A binder for the WYL domain-containing protein of Bacillaceae faces a chemically mixed surface, where strands bearing aliphatic and aromatic side chains adjoin a short helix and loops with charged residues. Covering such a site removes water from polar and nonpolar groups alike, and the problem is to find side chains that repay that cost.

The target sequence is: MLGLFKNSLDNKQKLIIFYIDSDNKVTERYIRVIEIKENSILAYCFYRKQVRTFNMENILSAGKVRKKVGA

The starting binder, a nanobody (VHH), is: DVQLVESGGGLVQPGGSLRLSCAASGFTSSINAMGWFRQAPGKEREFIGAIRISNGQKFYAVSVKGRFTISRDNSKNTLYLQMNSLRPEDTAVYYCAAFYRDYYNYHANIYWGQGTLVTVSS

Predicted structure:
């Protein structure tokens, strides 16, 4: 997971994560990492159009967002 | 590359108990967490709870906290959901889920089982 966050930080790679929010609900988030901290990441959240802190322990999975081919 | 097979669903009366199992096979080494979701007819899929593999930390939705317990058999890659004090609103198809730590593929970073039906009715 840290390698994906590093790549997002360095290359502005958009990521998809499954995250447990403060209401104990799993949500799908599209993010771009801004800063990697000891136990959290600061990231732009595309749905909220705002910068948010995501606790690493609440991130259940992470992956790259699929690029469109062509077009 | 992971296959998830749920079992243990059925018909149970209100106040009853039921234990669901989810057997994981195939490529399991990159799984970061396993969990349970449910979907009632006409409703969105709802998170029930999860366990993080590395440290055993458990998460529960407010709707089931205190009534449902997640556990995992490390030796068999099997996830369990113990459901107690069941209510009619717990009626749903229950899905097992596996969350990959790092998903480099273009597809999903979550894998789902086929689901097992739980009906709570008198």
């Amino acid at each position: 997971m840290l390698g994906l966050f590093k790549n997002s930080l360095d290359n502005k790679q958009k990521l998809i994560i499954f995250y447990i929010d403060s209401d104990n609900k799993v949500t799908e988030r599209y993010i771009r990492v801004i800063e990697i901290k000891e136990n959290s990441i600061l990231a732009y959240c595309f749905y909220r159009k705002q910068v948010r802190t995501f606790n690493m322990e609440n991130i259940l999975s992470a992956g790259k967002v699929r690029k469109k081919v062509g077009a | 590359d992971v296959q998830l097979v749920e079992s243990g669903g059925g018909l149970v009366q209100p106040g009853g108990s039921l234990r669901l199992s989810c057997a994981a096979s195939g490529f399991t080494s990159s799984i970061n967490a396993m969990g349970w979701f449910r979907q009632a007819p006409g409703k969105e899929r709802e998170f029930i709870g999860a366990i993080r593999i590395s440290n055993g930390q458990k998460f529960y939705a407010v709707s089931v906290k205190g009534r449902f317990t997640i556990s995992r058999d490390n030796s068999k890659n099997t996830l369990y959901l113990q459901m107690n004090s069941l209510r009619p609103e717990d009626t749903a198809v229950y899905y097992c889920a596996a969350f990959y730590r790092d998903y480099y593929n273009y597809h999903a970073n979550i894998y789902w089982g086929q689901g097992t039906l739980v009906t709570v009715s008198s």

Residues are numbered sequentially along each chain, not by an antibody scheme. Each step compares one mutation with the working design, the best variant up to that point. All structures and effects on binding come from computation, and none is measured.

## Step 1: position 52

The CDR2 mutation p.Arg52Asn is predicted to be tolerated. Arginine lies against target Glu57 and hydrogen-bonds to its backbone, whereas the shorter asparagine only grazes target Met56, Glu57 and Ile59. Binder Asn109 also loses a backbone hydrogen bond to target Ser61, but new contacts from binder Ala33 and Phe59 to target Leu60 and Asn58, respectively, may compensate. The working design keeps arginine.

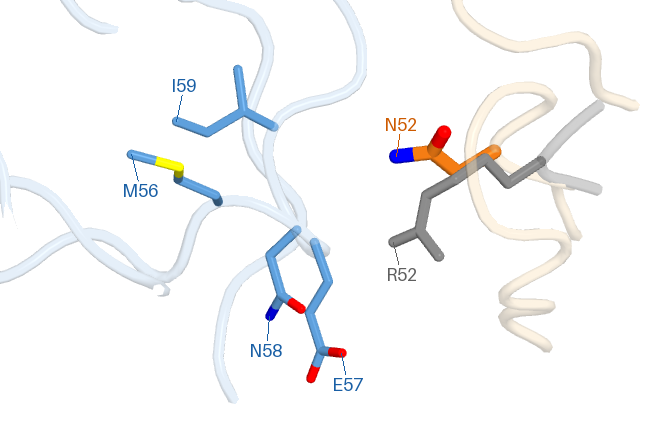
The p.Arg52Asn site, with the old side chain in gray, the new one in orange, and target Met56, Glu57, Asn58 and Ile59 in blue. Each close-up shows one of several predicted models, with close polar atoms joined by dashes; only those that persist from model to model count as bonds in the text.

## Step 2: position 59

Also in CDR2, p.Phe59Leu is predicted to be damaging. Phenylalanine rests on target Ile20, while the leucine variant yields no reliable binding pose. A flat ring may cover this patch better than a branched chain, and phenylalanine stays.

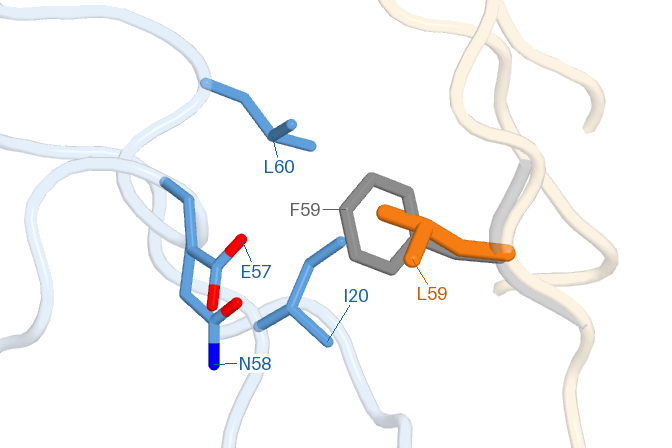
The p.Phe59Leu variant laid onto the earlier design's pose, with target Ile20, Glu57, Asn58 and Leu60.

## Step 3: position 33

In CDR1, p.Ala33Glu is predicted to be damaging and is discarded. Alanine just reaches target Leu60, and with glutamate the complex cannot be placed confidently. A larger, charged group probably suits this nonpolar neighbour poorly.

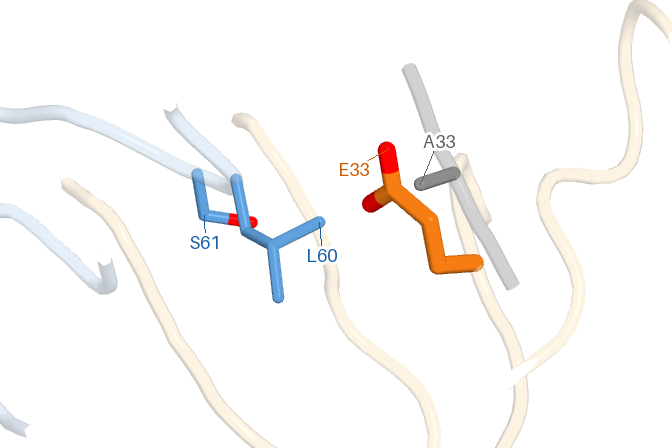
The p.Ala33Glu site beside target Leu60 and Ser61.

## Step 4: position 99

The CDR3 mutation p.Phe99Asp is predicted to be damaging. The original ring contacts target Phe18, Leu60 and Ser61, but no dependable pose emerges for aspartate. A small carboxylate presumably cannot replace the ring on this largely hydrophobic surface, so phenylalanine remains.

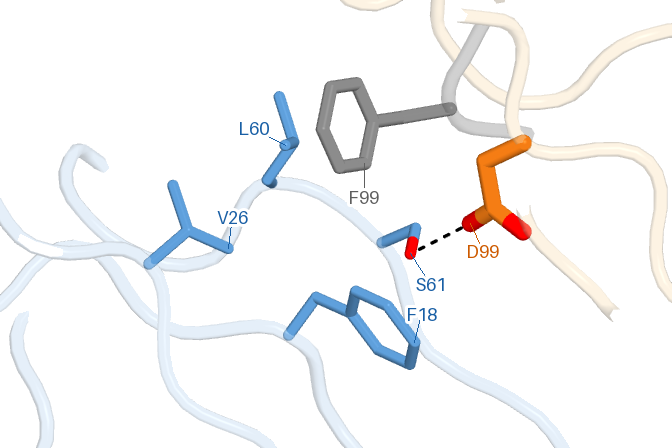
The p.Phe99Asp site with target Phe18, Val26, Leu60 and Ser61.

## Step 5: position 59

Adding a hydroxyl through p.Phe59Tyr is predicted to be tolerated. Tyrosine preserves the contact with target Ile20, consistent with a preference for an aromatic ring. Its extra hydrogen bond to the backbone of target Glu57 brings no evident gain, and the mutation is not adopted.

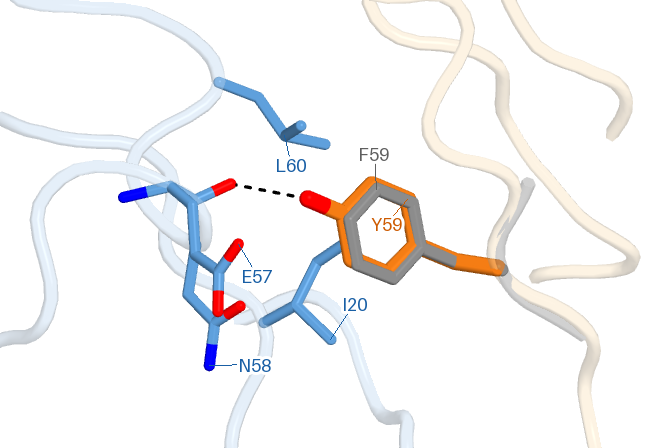
The p.Phe59Tyr site with target Ile20, Glu57, Asn58 and Leu60.

## Step 6: position 52

The mutation p.Arg52Lys is predicted to be advantageous and enters the working design. Where arginine hydrogen-bonds to the target backbone at Glu57 alone, lysine reaches both Met56 and Glu57. Its compact ammonium group may fit better among the carbonyls of this short helix. Elsewhere, binder Phe59 gains contact with target Asn58, and binder Asn109 loses its backbone hydrogen bond to target Ser61.

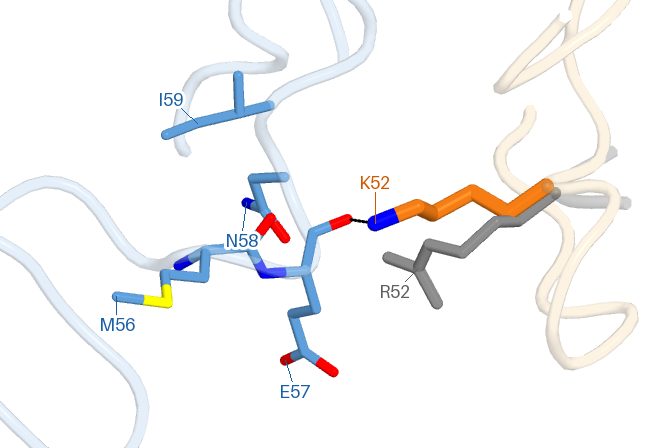
The p.Arg52Lys site with target Met56, Glu57, Asn58 and Ile59.

## Step 7: position 109

Within CDR3, p.Asn109Tyr is predicted to be advantageous and is carried forward. Asparagine lies against target Phe18 and Ser61, whereas tyrosine meets target Arg66, and the pose shifts. Binder Asn32 trades a hydrogen bond to the backbone of target Leu60 for bonding and packing with target Ser61, while binder Lys52 adds a bond to the backbone of target Ile59. Binder Phe99 and Arg101 lose contact with target Ser61 and Met1, respectively. The benefit may come from this rearrangement more than from the new ring.

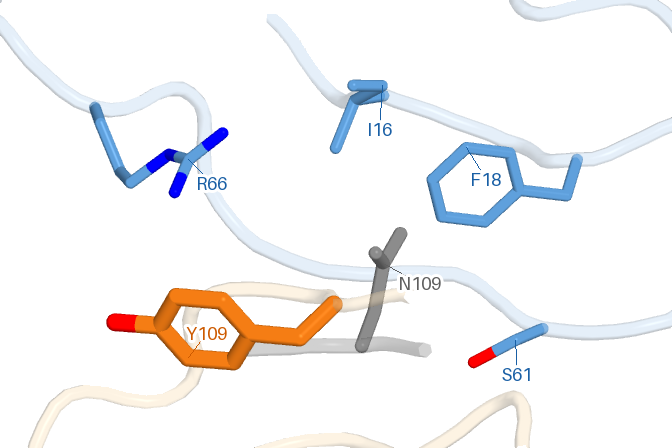
The p.Asn109Tyr site with target Ile16, Phe18, Ser61 and Arg66.

## Step 8: position 52

Introducing an indole through p.Lys52Trp is predicted to be severely damaging. Lysine now hydrogen-bonds to the backbone of target Met56, Glu57 and Ile59, whereas the tryptophan variant has no trustworthy pose. A bulky, mostly nonpolar ring probably fits badly among these polar groups. Lysine is retained.

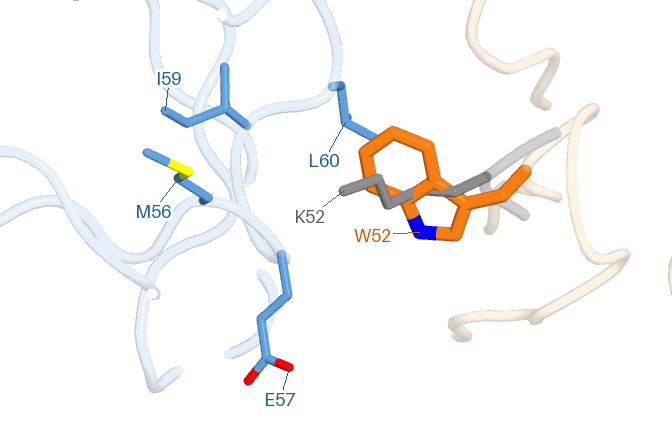
The p.Lys52Trp site with target Met56, Glu57, Ile59 and Leu60.

## Step 9: position 99

The mutation p.Phe99Leu is predicted to be strongly damaging and is set aside. Phenylalanine here touches target Phe18, Val26 and Leu60. Leucine keeps Phe18 and Leu60 but exchanges Val26 for Ser61, and binder Lys52 gains contact with target Leu60. These modest changes hardly explain so large an effect, although together with the aspartate result they suggest that the ring's size and shape matter.

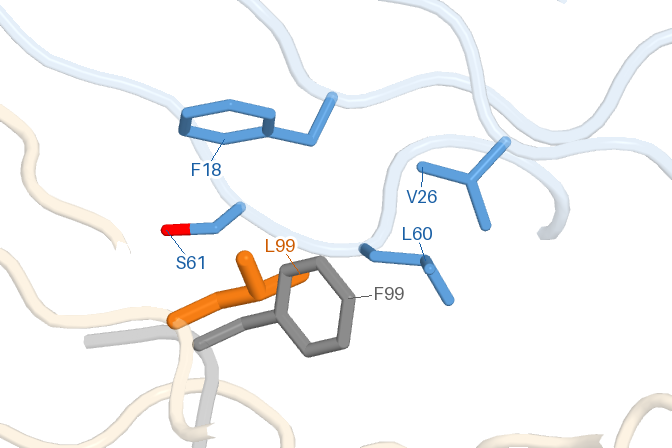
The p.Phe99Leu site with target Phe18, Val26, Leu60 and Ser61.

## Step 10: position 106

Further along CDR3, p.Tyr106Ser is predicted to be tolerated. Both residues lie against target Lys64 and share a backbone-to-backbone hydrogen bond with it. Because that bond uses no side-chain atoms, the ring appears dispensable. The working design is unchanged.

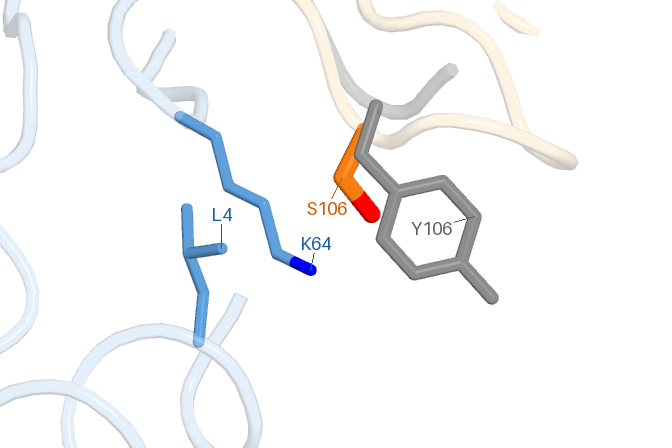
The p.Tyr106Ser site with target Leu4 and Lys64.

## Step 11: position 107

At the next position, p.His107Asp is predicted to be severely damaging. Histidine sits against target Lys64 and Arg66, while aspartate only brushes target Gly63 and Lys64. Although an acid might seem suited to these basic residues, no salt bridge appears, and the lost packing probably outweighs any attraction. Histidine stays.

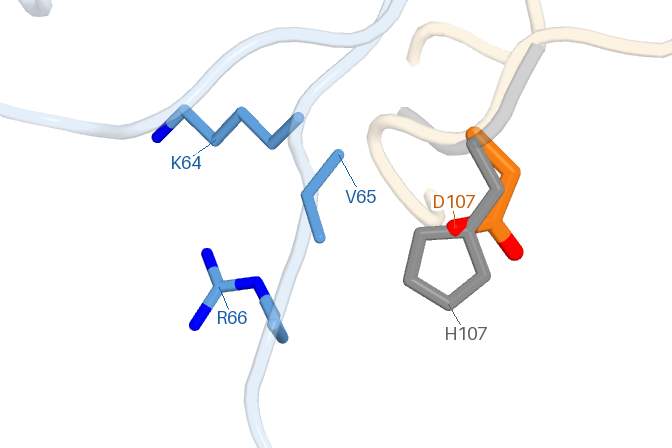
The p.His107Asp site with target Lys64, Val65 and Arg66.

## Step 12: position 100

The CDR3 mutation p.Tyr100Trp is predicted to be damaging and is not kept. Either ring makes only marginal contact with target Ser61. However, the adjacent binder Arg101 loses its hydrogen bond to the backbone of target Ala62, so the larger ring may act indirectly by disturbing the loop.

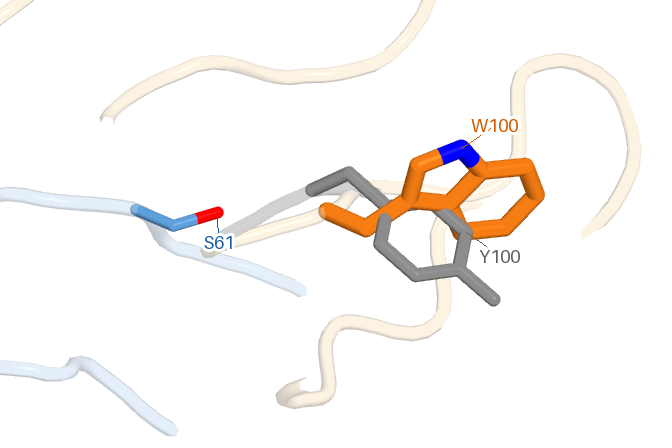
The p.Tyr100Trp site beside target Ser61.

## Step 13: position 109

Removing a side chain through p.Tyr109Gly is predicted to be tolerated. The contact with target Arg66 disappears, and glycine scarcely reaches target Phe18. The backbone of binder Tyr100 gains a hydrogen bond to target Ser61, as binder Arg101 loses its bond to target Ala62. The gain in step 7 may therefore owe more to removing asparagine than to adding tyrosine, which nonetheless remains.

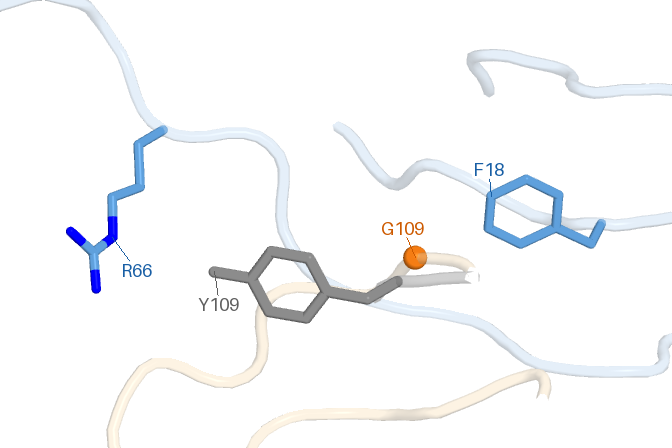
The p.Tyr109Gly site with target Phe18 and Arg66.

## Step 14: position 108

In the same loop, p.Ala108Ile is predicted to be advantageous and joins the working design. Alanine contacts only target Phe18, whereas isoleucine spreads across target Ile16, Ile17, Phe18, Ser61 and Ala62. Fuller coverage of these largely nonpolar strands plausibly outweighs a lost hydrogen bond between binder Gln57 and target Glu57.

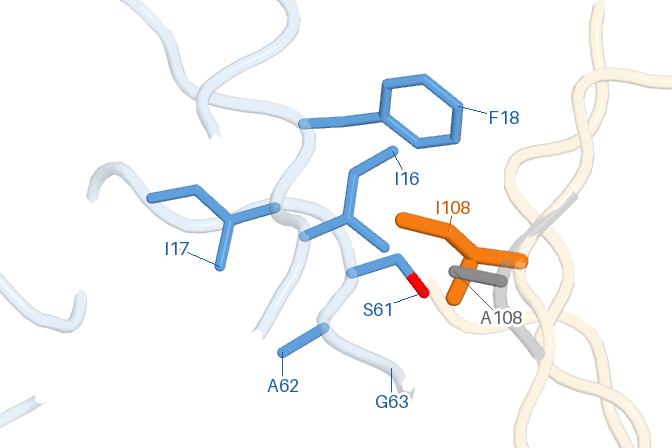
The p.Ala108Ile site with target Ile16, Ile17, Phe18, Ser61, Ala62 and Gly63.

## Step 15: position 52

Back in CDR2, p.Lys52Leu is predicted to be strongly damaging, and lysine stays. The leucine side chain cannot reproduce the hydrogen bonds to target Met56, Glu57 and Ile59, and the variant's placement is uncertain. Since asparagine is tolerated with little contact, albeit in the starting design, nonpolar bulk near the target backbone may be part of the penalty.

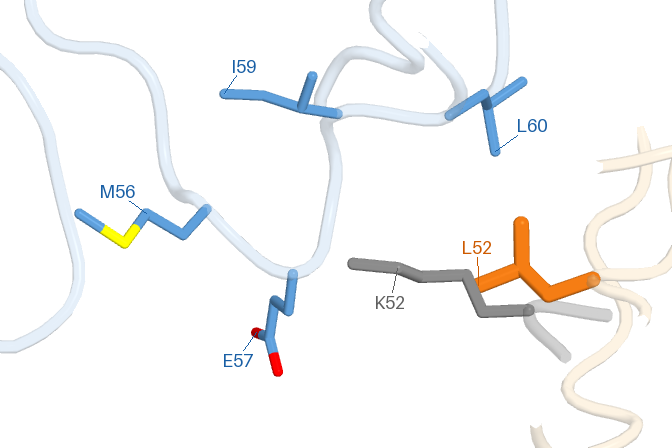
The p.Lys52Leu site with target Met56, Glu57, Ile59 and Leu60.

## Step 16: position 32

The CDR1 mutation p.Asn32Leu is predicted to be severely damaging and is rejected. Asparagine touches and hydrogen-bonds to target Ser61, while leucine gives no reliable complex. As the two are similar in size, loss of the polar amide is the likely cause.

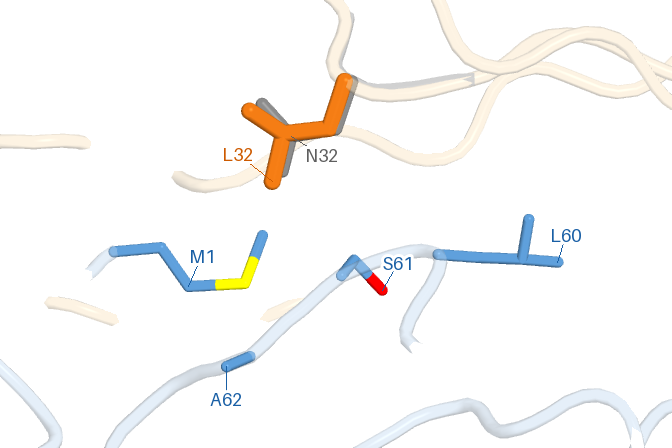
The p.Asn32Leu site with target Met1, Leu60, Ser61 and Ala62.

## The resulting interface

The best design overall carries p.Arg52Lys/p.Ala108Ile/p.Asn109Tyr and is predicted to be far better than the start, with moderate confidence in its modelled interface.

Its sequence is: DVQLVESGGGLVQPGGSLRLSCAASGFTSSINAMGWFRQAPGKEREFIGAIKISNGQKFYAVSVKGRFTISRDNSKNTLYLQMNSLRPEDTAVYYCAAFYRDYYNYHIYIYWGQGTLVTVSS

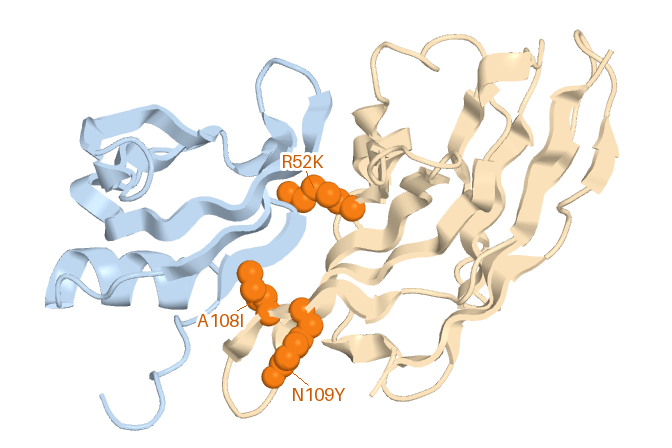
The whole final complex, with the target in pale blue, the binder in pale orange, and the side chains that differ from the start as orange spheres.

Over the target's strands, the predictions favor close hydrophobic coverage: phenylalanine at binder position 99, an aromatic ring at 59 and isoleucine at 108. Binder Phe37, Phe47 and Ile110 also cover this surface, though their importance is untested. Around it, the preferred binder residues are lysine at 52 for the backbone of target Met56, Glu57 and Ile59, asparagine at 32 for target Ser61, and histidine at 107 for target Lys64 and Arg66. Binder positions 106 and 109 are more permissive, accepting serine and glycine, respectively, in place of tyrosine.

The predictions disfavor nonpolar replacements at binder positions 32 and 52, leucine in place of the rings at 59 and 99, acidic side chains at 33, 99 and 107, tryptophan at 100 and asparagine at 109.